A phenylalanine sits on a strand of our target, with small alanines, a leucine and an isoleucine sharing its patch of surface. The target is a C-type lysozyme inhibitor domain-containing protein from Alphaproteobacteria, and across that patch we have a helical minibinder of 74 residues. Nothing here is measured experimentally; structures and binding effects alike are computational predictions.

Here is the target: MTMSRTVCLMAAMSLYGTAALAEIDILSVSFDCENNTQVPISYFNAADGTGAAAMVLEDQLIAMKQVESGSGVRYESVGAAGTYTLRSKGWEATITHQADGSTAPERVLFKDCTSR

And here is the starting binder: MSEAERLAEEFKKLLKKAGDKEILEKFEKLVEGGLMDDLMMAIFLHAYKKAKGISEKLRESIREFLENLLKENA

Co-folded model of the target and the binder:
Amino acid sequence: MTMSRTVCLMAAMSLYGTAALAEIDILSVSFDCENNTQVPISYFNAADGTGAAAMVLEDQLIAMKQVESGSGVRYESVGAAGTYTLRSKGWEATITHQADGSTAPERVLFKDCTSR
Amino acid sequence: MSEAERLAEEFKKLLKKAGDKEILEKFEKLVEGGLMDDLMMAIFLHAYKKAKGISEKLRESIREFLENLLKENA
């Protein structure tokens, strides 16, 4: 089957094409949140399905990595004081913060955020 | 060359050109320690490029972020 062997060669070329998937895809959106607040967020997606997000709050870079979530997508900050959490599901998102070592409930920073 | 290695080389070139020796030193330690993956490098490169023309406060935030990561993993 010469056609089948040609298809195998095309699959090998697809492997070369997957090497080009080393690029990270960047998507910037602006969430409209409660109280007419807008929160710009950039999403970074690697080809292997891992993700990160970033935002700037009060001139501070908040870098976040995607963590396991049972529903929707959750990101948790790295290197910041306390933990900022971005929870998104569909077109909706919520941003919270919890101080290091605290057992108190997370403080909601931005609520009912939508990206349309 | 992996995407992480490519991004790291690009960021190092920018830091050397700008003369940001403290940020460069902290960044190199994180890469050597395996603490910097491709997503974090992409965030920093993206943020640093924006800060270069706009905000010294954002550059300081990047420096503080790198320092905190080094402290947490020391």

The binder's third and fourth helices make most of the contacts. Both chains happen to have a Phe44, and the target's is the one we began with. Each candidate applies its swaps to the running best and is ranked against it.

We start with D37W/A47R. Binder Asp37, in a loop, forms a salt bridge with target Lys65, while Ala47, on the third helix, rests against target Leu61. The predicted effect on binding is strongly detrimental. The model cannot place this binder reliably, plausibly because a charge pair is gone and a long, charged arginine now faces a leucine.

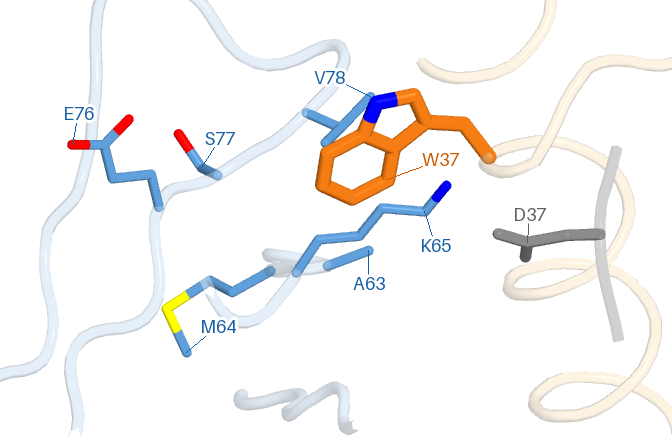
D37W is laid onto the earlier pose near target Lys65 and Val78, with the old side chain gray, the new one orange and target residues blue. These views use one predicted model apiece and draw its polar contacts as dashes; the discussion ignores those that don't recur across predictions.

Next comes L58P/F65V, on the fourth helix. Binder Leu58 touches target Leu61, and binder Phe65 covers target Ala63, Val78 and Gly79. Applied to the running best, the pair heavily disfavors binding in the model. No dependable pose emerges. Proline is a natural suspect, since it lacks the backbone hydrogen a helix relies on, but we cannot separate it from the valine.

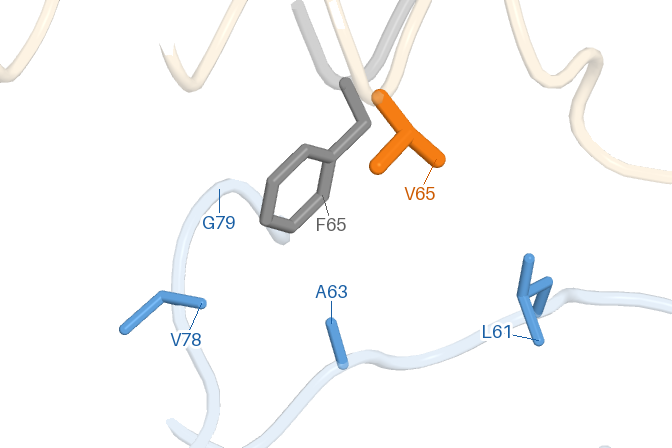
F65V is shown with target Leu61, Ala63, Val78 and Gly79.

In D37L/F44L, leucines replace the binder aspartate that pairs with target Lys65 and the binder phenylalanine that leans on target Leu61. This variant is expected to show weaker binding than the running best. Its placement is uncertain, but leucine cannot make a salt bridge, and it may cover less surface than the ring does.

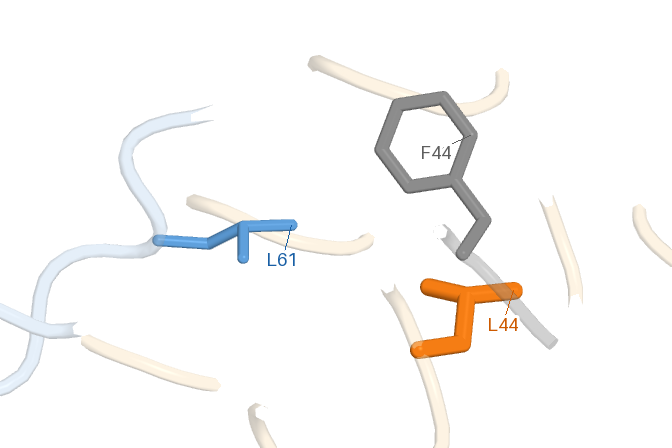
The binder's F44L swap appears beside target Leu61.

Now take D37N/D38G. Binder Asp37 has its bridge to target Lys65, and its neighbor Asp38, on the third helix, lies against target Ile24. Here's the takeaway: predicted binding deteriorates sharply. Without a trustworthy pose, we can only reason from chemistry. Asparagine keeps the shape of aspartate but drops the charge, and glycine may loosen the helix.

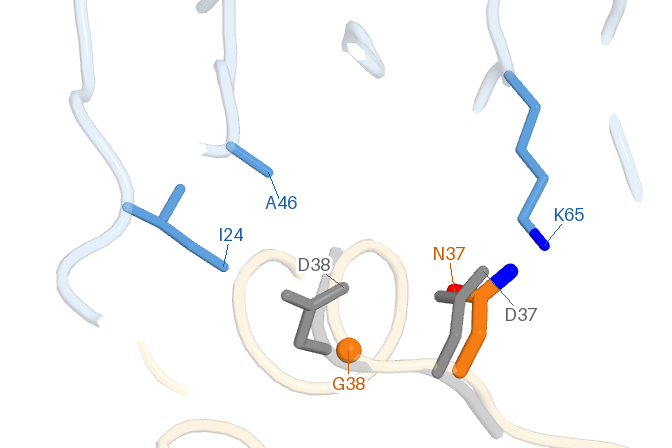
D37N and D38G are overlaid on the earlier pose with target Ile24, Ala46 and Lys65.

Here we examine I43E/F65Y. Binder Ile43 sits among target Phe44, Ala54, Leu61 and Ala63, while binder Phe65 reaches target Ala63, Val78 and Gly79. Modelled binding is greatly diminished, and the binder finds no clear position. Burying a glutamate among those nonpolar side chains is probably costly, although the tyrosine's hydroxyl could contribute too.

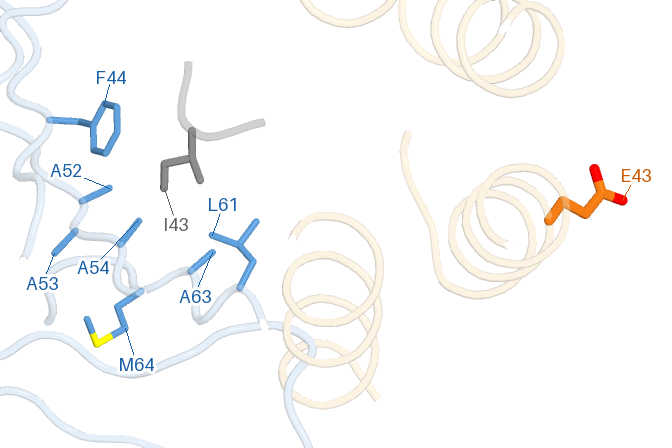
I43E is set on the earlier pose among target Phe44, Ala54, Leu61 and Ala63.

E3D/A42G shortens two binder side chains. Glu3, on the first helix, touches target Ala22, Glu23 and Ile24, and binder Ala42 tucks against target Ile24 and Phe44. The computed effect on binding is severely detrimental. The new contacts are unresolved. Glycine may cost both packing and helix stability, and aspartate may fall short of the target.

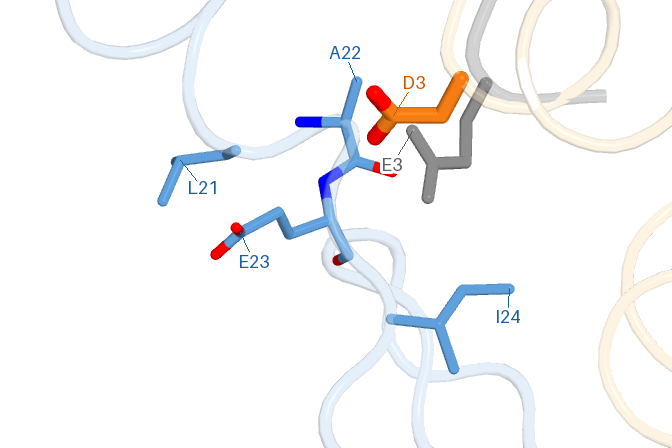
E3D is placed on the earlier pose beside target Ala22, Glu23 and Ile24.

With E3A/D37E, we trim the binder glutamate beside target Ala22 through Ile24 and lengthen the partner of target Lys65. Applied to the running best, these swaps are predicted to disfavor binding strongly. No reliable complex forms in the model. Position 37 keeps its charge, so perhaps the bridge needs aspartate's exact reach, or perhaps alanine gives up useful contact.

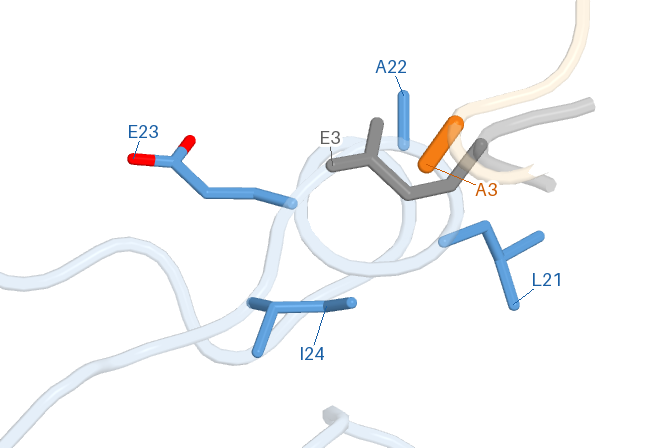
E3A is shown near target Leu21, Ala22, Glu23 and Ile24.

Consider D38E/L39F. Binder Asp38 touches target Ile24, and binder Leu39 nestles among target Ile24, Phe44, Ala46, Thr50, Gly51 and Ala52. The variant is expected to bind more strongly than the running best, so we carry both swaps forward. Phe39 keeps the leucine's partners, Glu38 only grazes target Ile24, and binder His46 picks up target Ile26. The ring may fill that hollow well, or glutamate may suit the helix better than aspartate; this pair cannot tell us which.

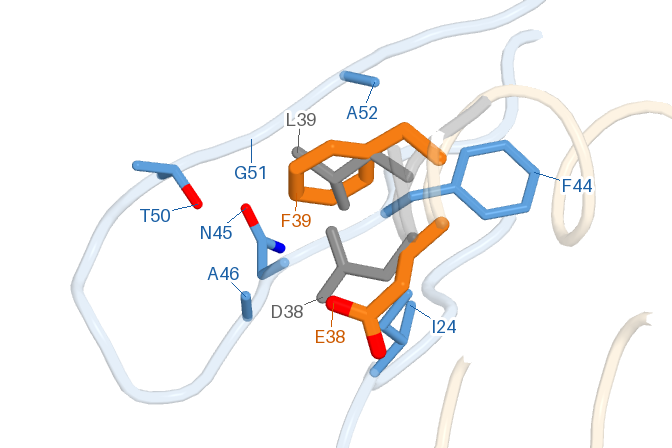
L39F and D38E appear with target Ile24, Phe44, Ala46, Thr50, Gly51 and Ala52.

On that background we try A42L/I62K. Binder Ala42 fits against target Ile24 and Phe44, while binder Ile62 just brushes target Leu61. The takeaway is that computed binding deteriorates badly. There is no settled pose to inspect, but leucine may be too large for the alanine's space, and lysine brings charge toward a nonpolar area.

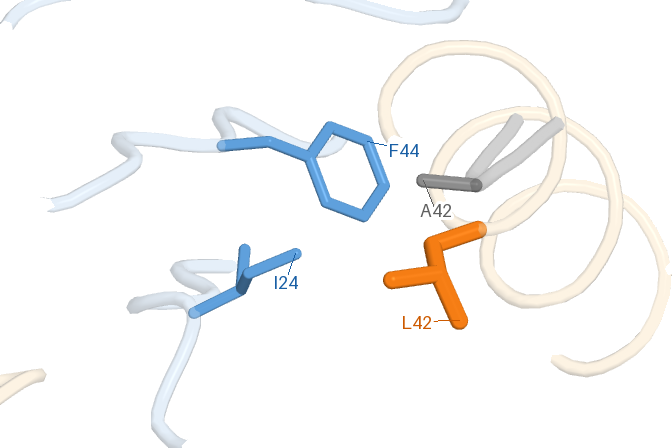
A42L is drawn with target Ile24 and Phe44.

L58N/S61W returns us to the fourth helix. Binder Leu58 now makes only glancing contact with target Asp59 and Leu61, and binder Ser61 hydrogen-bonds to the backbone of target Leu61. When we examine this pair, predicted binding is much diminished, with no convincing placement. Tryptophan probably cannot reproduce serine's close hydrogen bond, and asparagine is a poorer helix former than leucine.

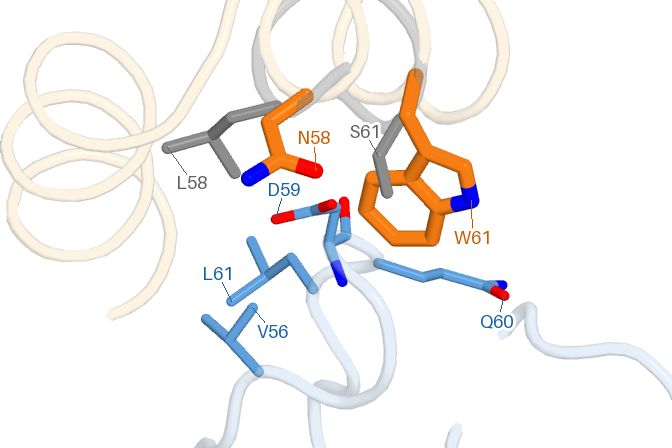
S61W and L58N are laid onto the earlier pose by target Val56, Asp59, Gln60 and Leu61.

Next is E3R/A42I. In the running best, binder Glu3 contacts target Glu23, and binder Ala42 still meets target Ile24 and Phe44. The modelled effect on binding is detrimental. The geometry is uncertain, though a branched isoleucine could crowd a spot that suits a methyl group. We cannot read the arginine's share from this pair.

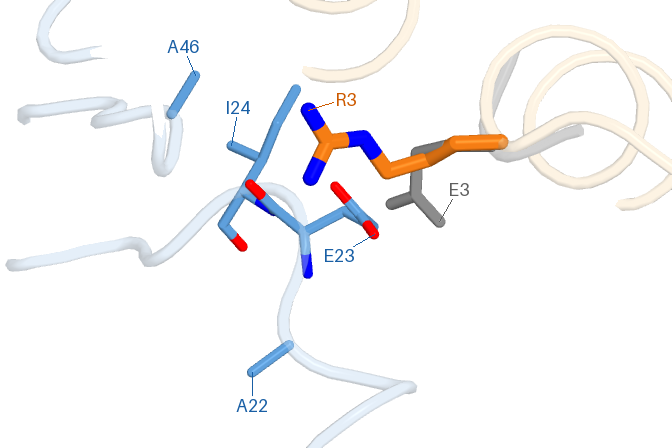
E3R is superimposed on the earlier pose near target Ala22, Glu23, Ile24 and Ala46.

D37W/K57Y puts aromatic rings at two charged positions. Binder Asp37 pairs with target Lys65, and binder Lys57 with target Asp59. Applied to the running best, the swaps greatly disfavor predicted binding. The model offers no firm pose, and losing two salt bridges at once is a reasonable explanation.

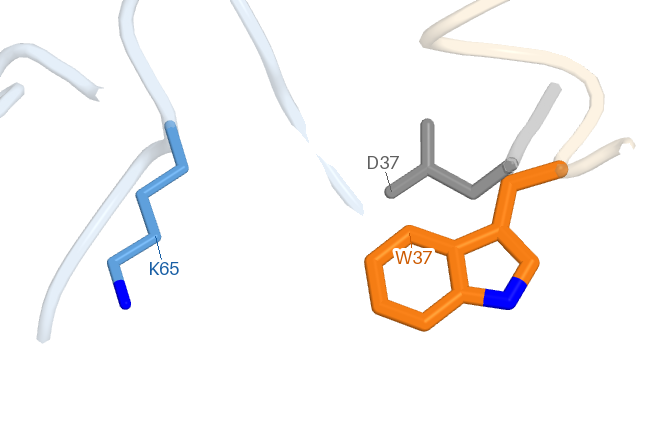
D37W is shown next to target Lys65.

Now we have E3R/F65T. Binder Glu3 touches target Glu23, and binder Phe65 lies over target Ala63, Val78 and Gly79. This variant is predicted to show far stronger binding than the running best, and it takes over that role. Arg3 contacts target Ala22, Glu23 and Ile24, while Thr65 keeps only target Gly79. Elsewhere, binder Phe39, Leu58 and Asn68 gain contact with target Asn45, Val56 and Gly79, respectively, and binder His46 loses a hydrogen bond to target Ser42. The smaller threonine may let the fourth helix settle closer, and arginine may complement the target's glutamate.

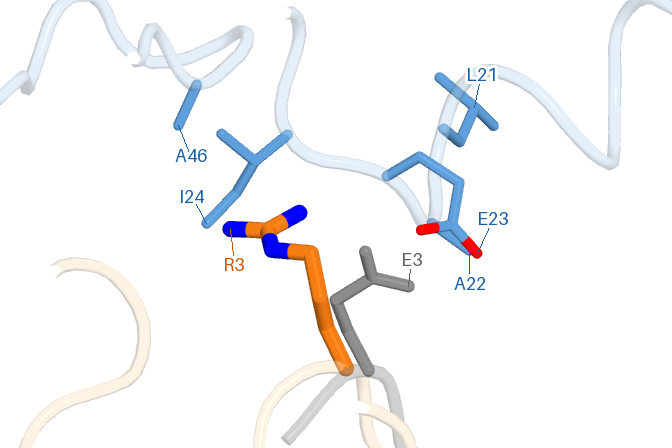
E3R appears alongside target Ala22, Glu23, Ile24 and Ala46.

R3E/F39L restores two starting residues. Binder Arg3 lies along target Ala22 through Ile24, and binder Phe39 occupies the hollow lined by target Ile24, Phe44 through Ala46, and Thr50 through Ala52. Here's the takeaway: predicted binding improves, and this becomes the running best. Leu39 retains all the ring's partners, and Glu3 touches target Glu23 and Ile24. So neither arginine nor phenylalanine is needed once the binder has Glu38 and Thr65. The contacts do not explain the gain itself.

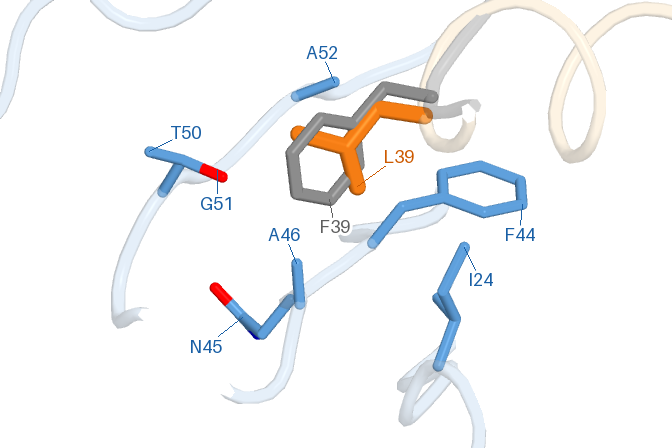
F39L is shown among target Ile24, Phe44, Asn45, Ala46, Thr50, Gly51 and Ala52.

Here we look at L58Y/I62N. Binder Leu58 now rests on target Val56 and Leu61, and binder Ile62 lightly touches that same leucine. Computed binding is sharply diminished, and the pose becomes unreliable. Tyrosine may fit this space poorly, while asparagine may weaken the helix and its nonpolar face.

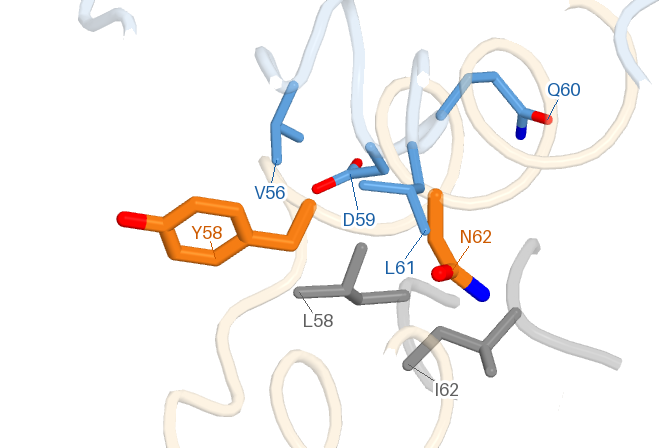
L58Y and I62N are overlaid on the earlier pose with target Val56, Asp59, Gln60 and Leu61.

K13R/K26D changes lysines on the binder's first and second helices, neither in lasting contact with the target. The predicted effect on binding is roughly neutral, and we keep the running best. The new residues also stay out of the interface, which probably explains why even a charge reversal matters so little.

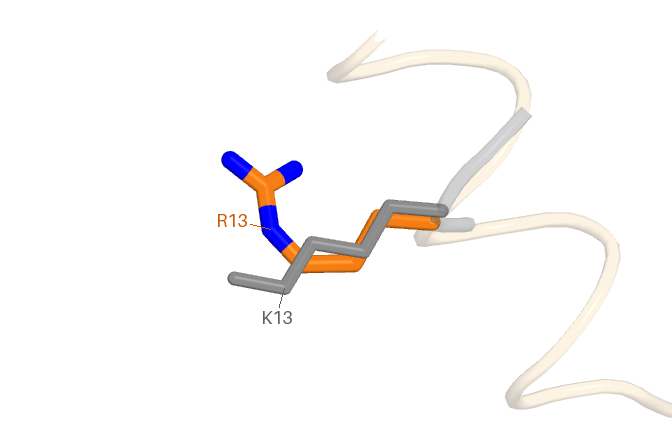
K13R is shown with no target residue near enough to draw.

In E38P/K50Q, binder Glu38 starts out against target Ile24 and close to the like charge of target Asp48, while binder Lys50 has no regular target partner. Applied to the running best, the pair is about binding-neutral in the model and is not carried forward. Pro38 skims target Ile24, Gln50 stays clear, and binder Leu39 loses target Asn45. Proline is probably tolerated because this is the beginning of a helix, and relief of charge repulsion may offset the lost packing.

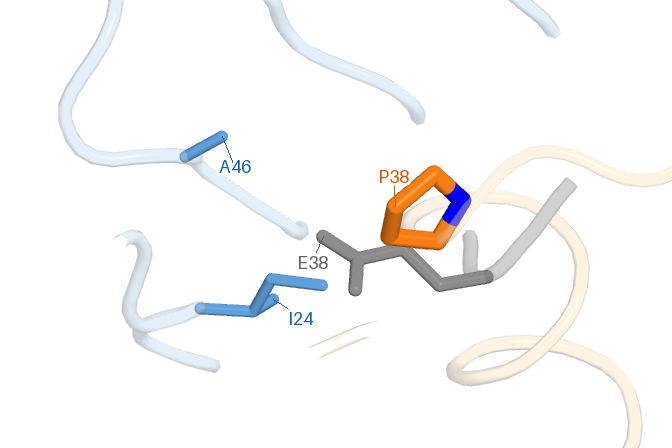
E38P is drawn beside target Ile24 and Ala46.

I43Y/A47I enlarges two residues on the third helix. Binder Ile43 contacts target Phe44, Ala54, Leu61 and Ala63, and binder Ala47 shares that leucine. We expect this variant to bind far more weakly than the running best. It has no well-defined pose, and the likely trouble is extra bulk where helix and strands already meet closely.

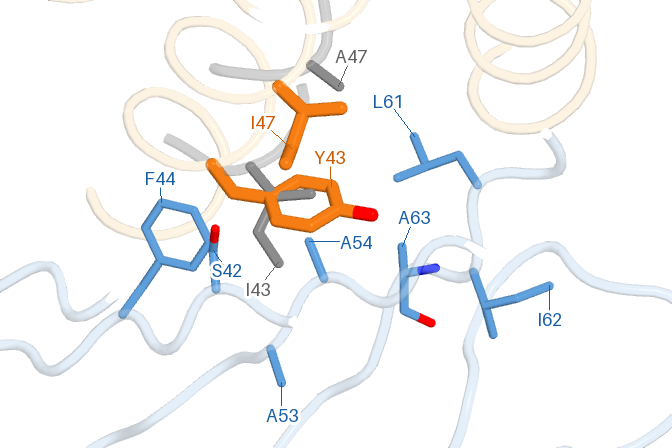
I43Y and A47I are set on the earlier pose near target Phe44, Ala54, Leu61 and Ala63.

Take L39M/F44Y. Binder Leu39 fills its hollow beside target Ile24 and Phe44, and the binder's own Phe44 touches target Leu61. The takeaway here is that modelled binding deteriorates greatly. Met39 keeps target Ile24, Phe44, Gly51 and Ala52 but loses Asn45, Ala46 and Thr50. Tyr44 reaches target Ala63 as well as Leu61, yet binder Glu3 lets go of target Ile24, and binder Leu58 of target Leu61. Together, these modest swaps seem to disturb the fit across the interface.

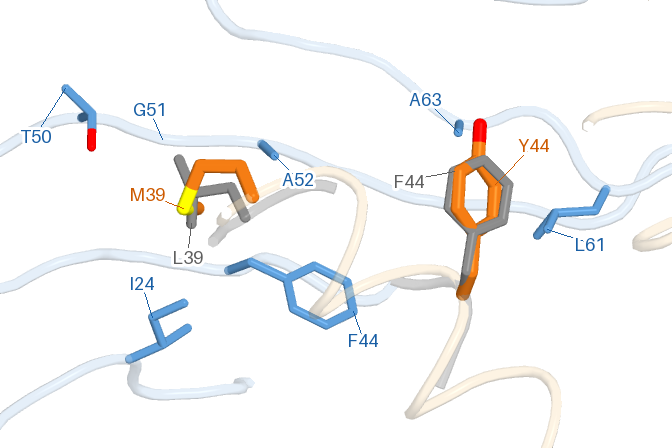
L39M and F44Y appear with target Ile24, Phe44, Ala52, Leu61 and Ala63.

The best design overall is therefore the one we reach with R3E/F39L: MSEAERLAEEFKKLLKKAGDKEILEKFEKLVEGGLMDELMMAIFLHAYKKAKGISEKLRESIRETLENLLKENA

It differs from the start only by D38E/F65T, and it ranks far higher in predicted binding, with a confidently modelled interface. Neither swap is tested alone, so the credit belongs to the pair.

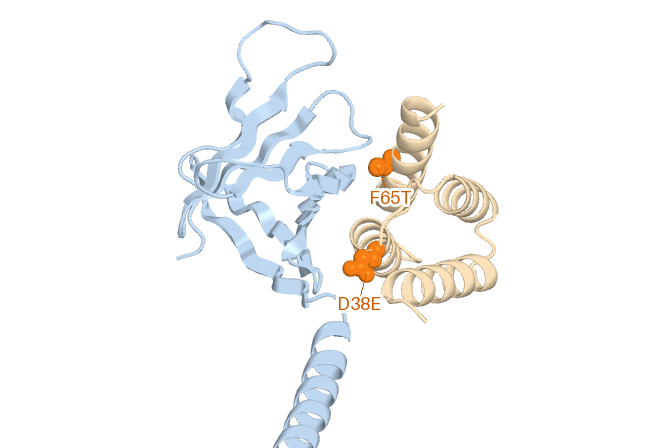
The whole final complex shows the target in pale blue, the binder in pale orange and the side chains that differ from the start as orange spheres.

So what does this target want? The predictions favor a closely fitted, nonpolar face on the binder's third helix: Leu39 in the hollow by target Ile24 and Phe44, Ile43 across the strands, the binder's Phe44 on target Leu61, and small alanines at 42 and 47. Around that core they favor binder Asp37 opposite target Lys65 and binder Lys57 near target Asp59. Every candidate that replaces Asp37 fares worse, though always with a second swap in play.

On the binder's fourth helix, they favor Leu58 against target Val56 and Leu61, the polar Ser61 and Asn68 for hydrogen bonds to the target's backbone, and a compact threonine at 65, in combination with glutamate at 38. Binder positions 3 and 38 allow some variety, and 39 accepts phenylalanine. Bearing in mind that all these swaps come in pairs, the predictions steer us away from charge or extra bulk at 42, 43 and 47, from proline or glycine in the middle of a contact helix, and from giving up the salt bridge to target Lys65.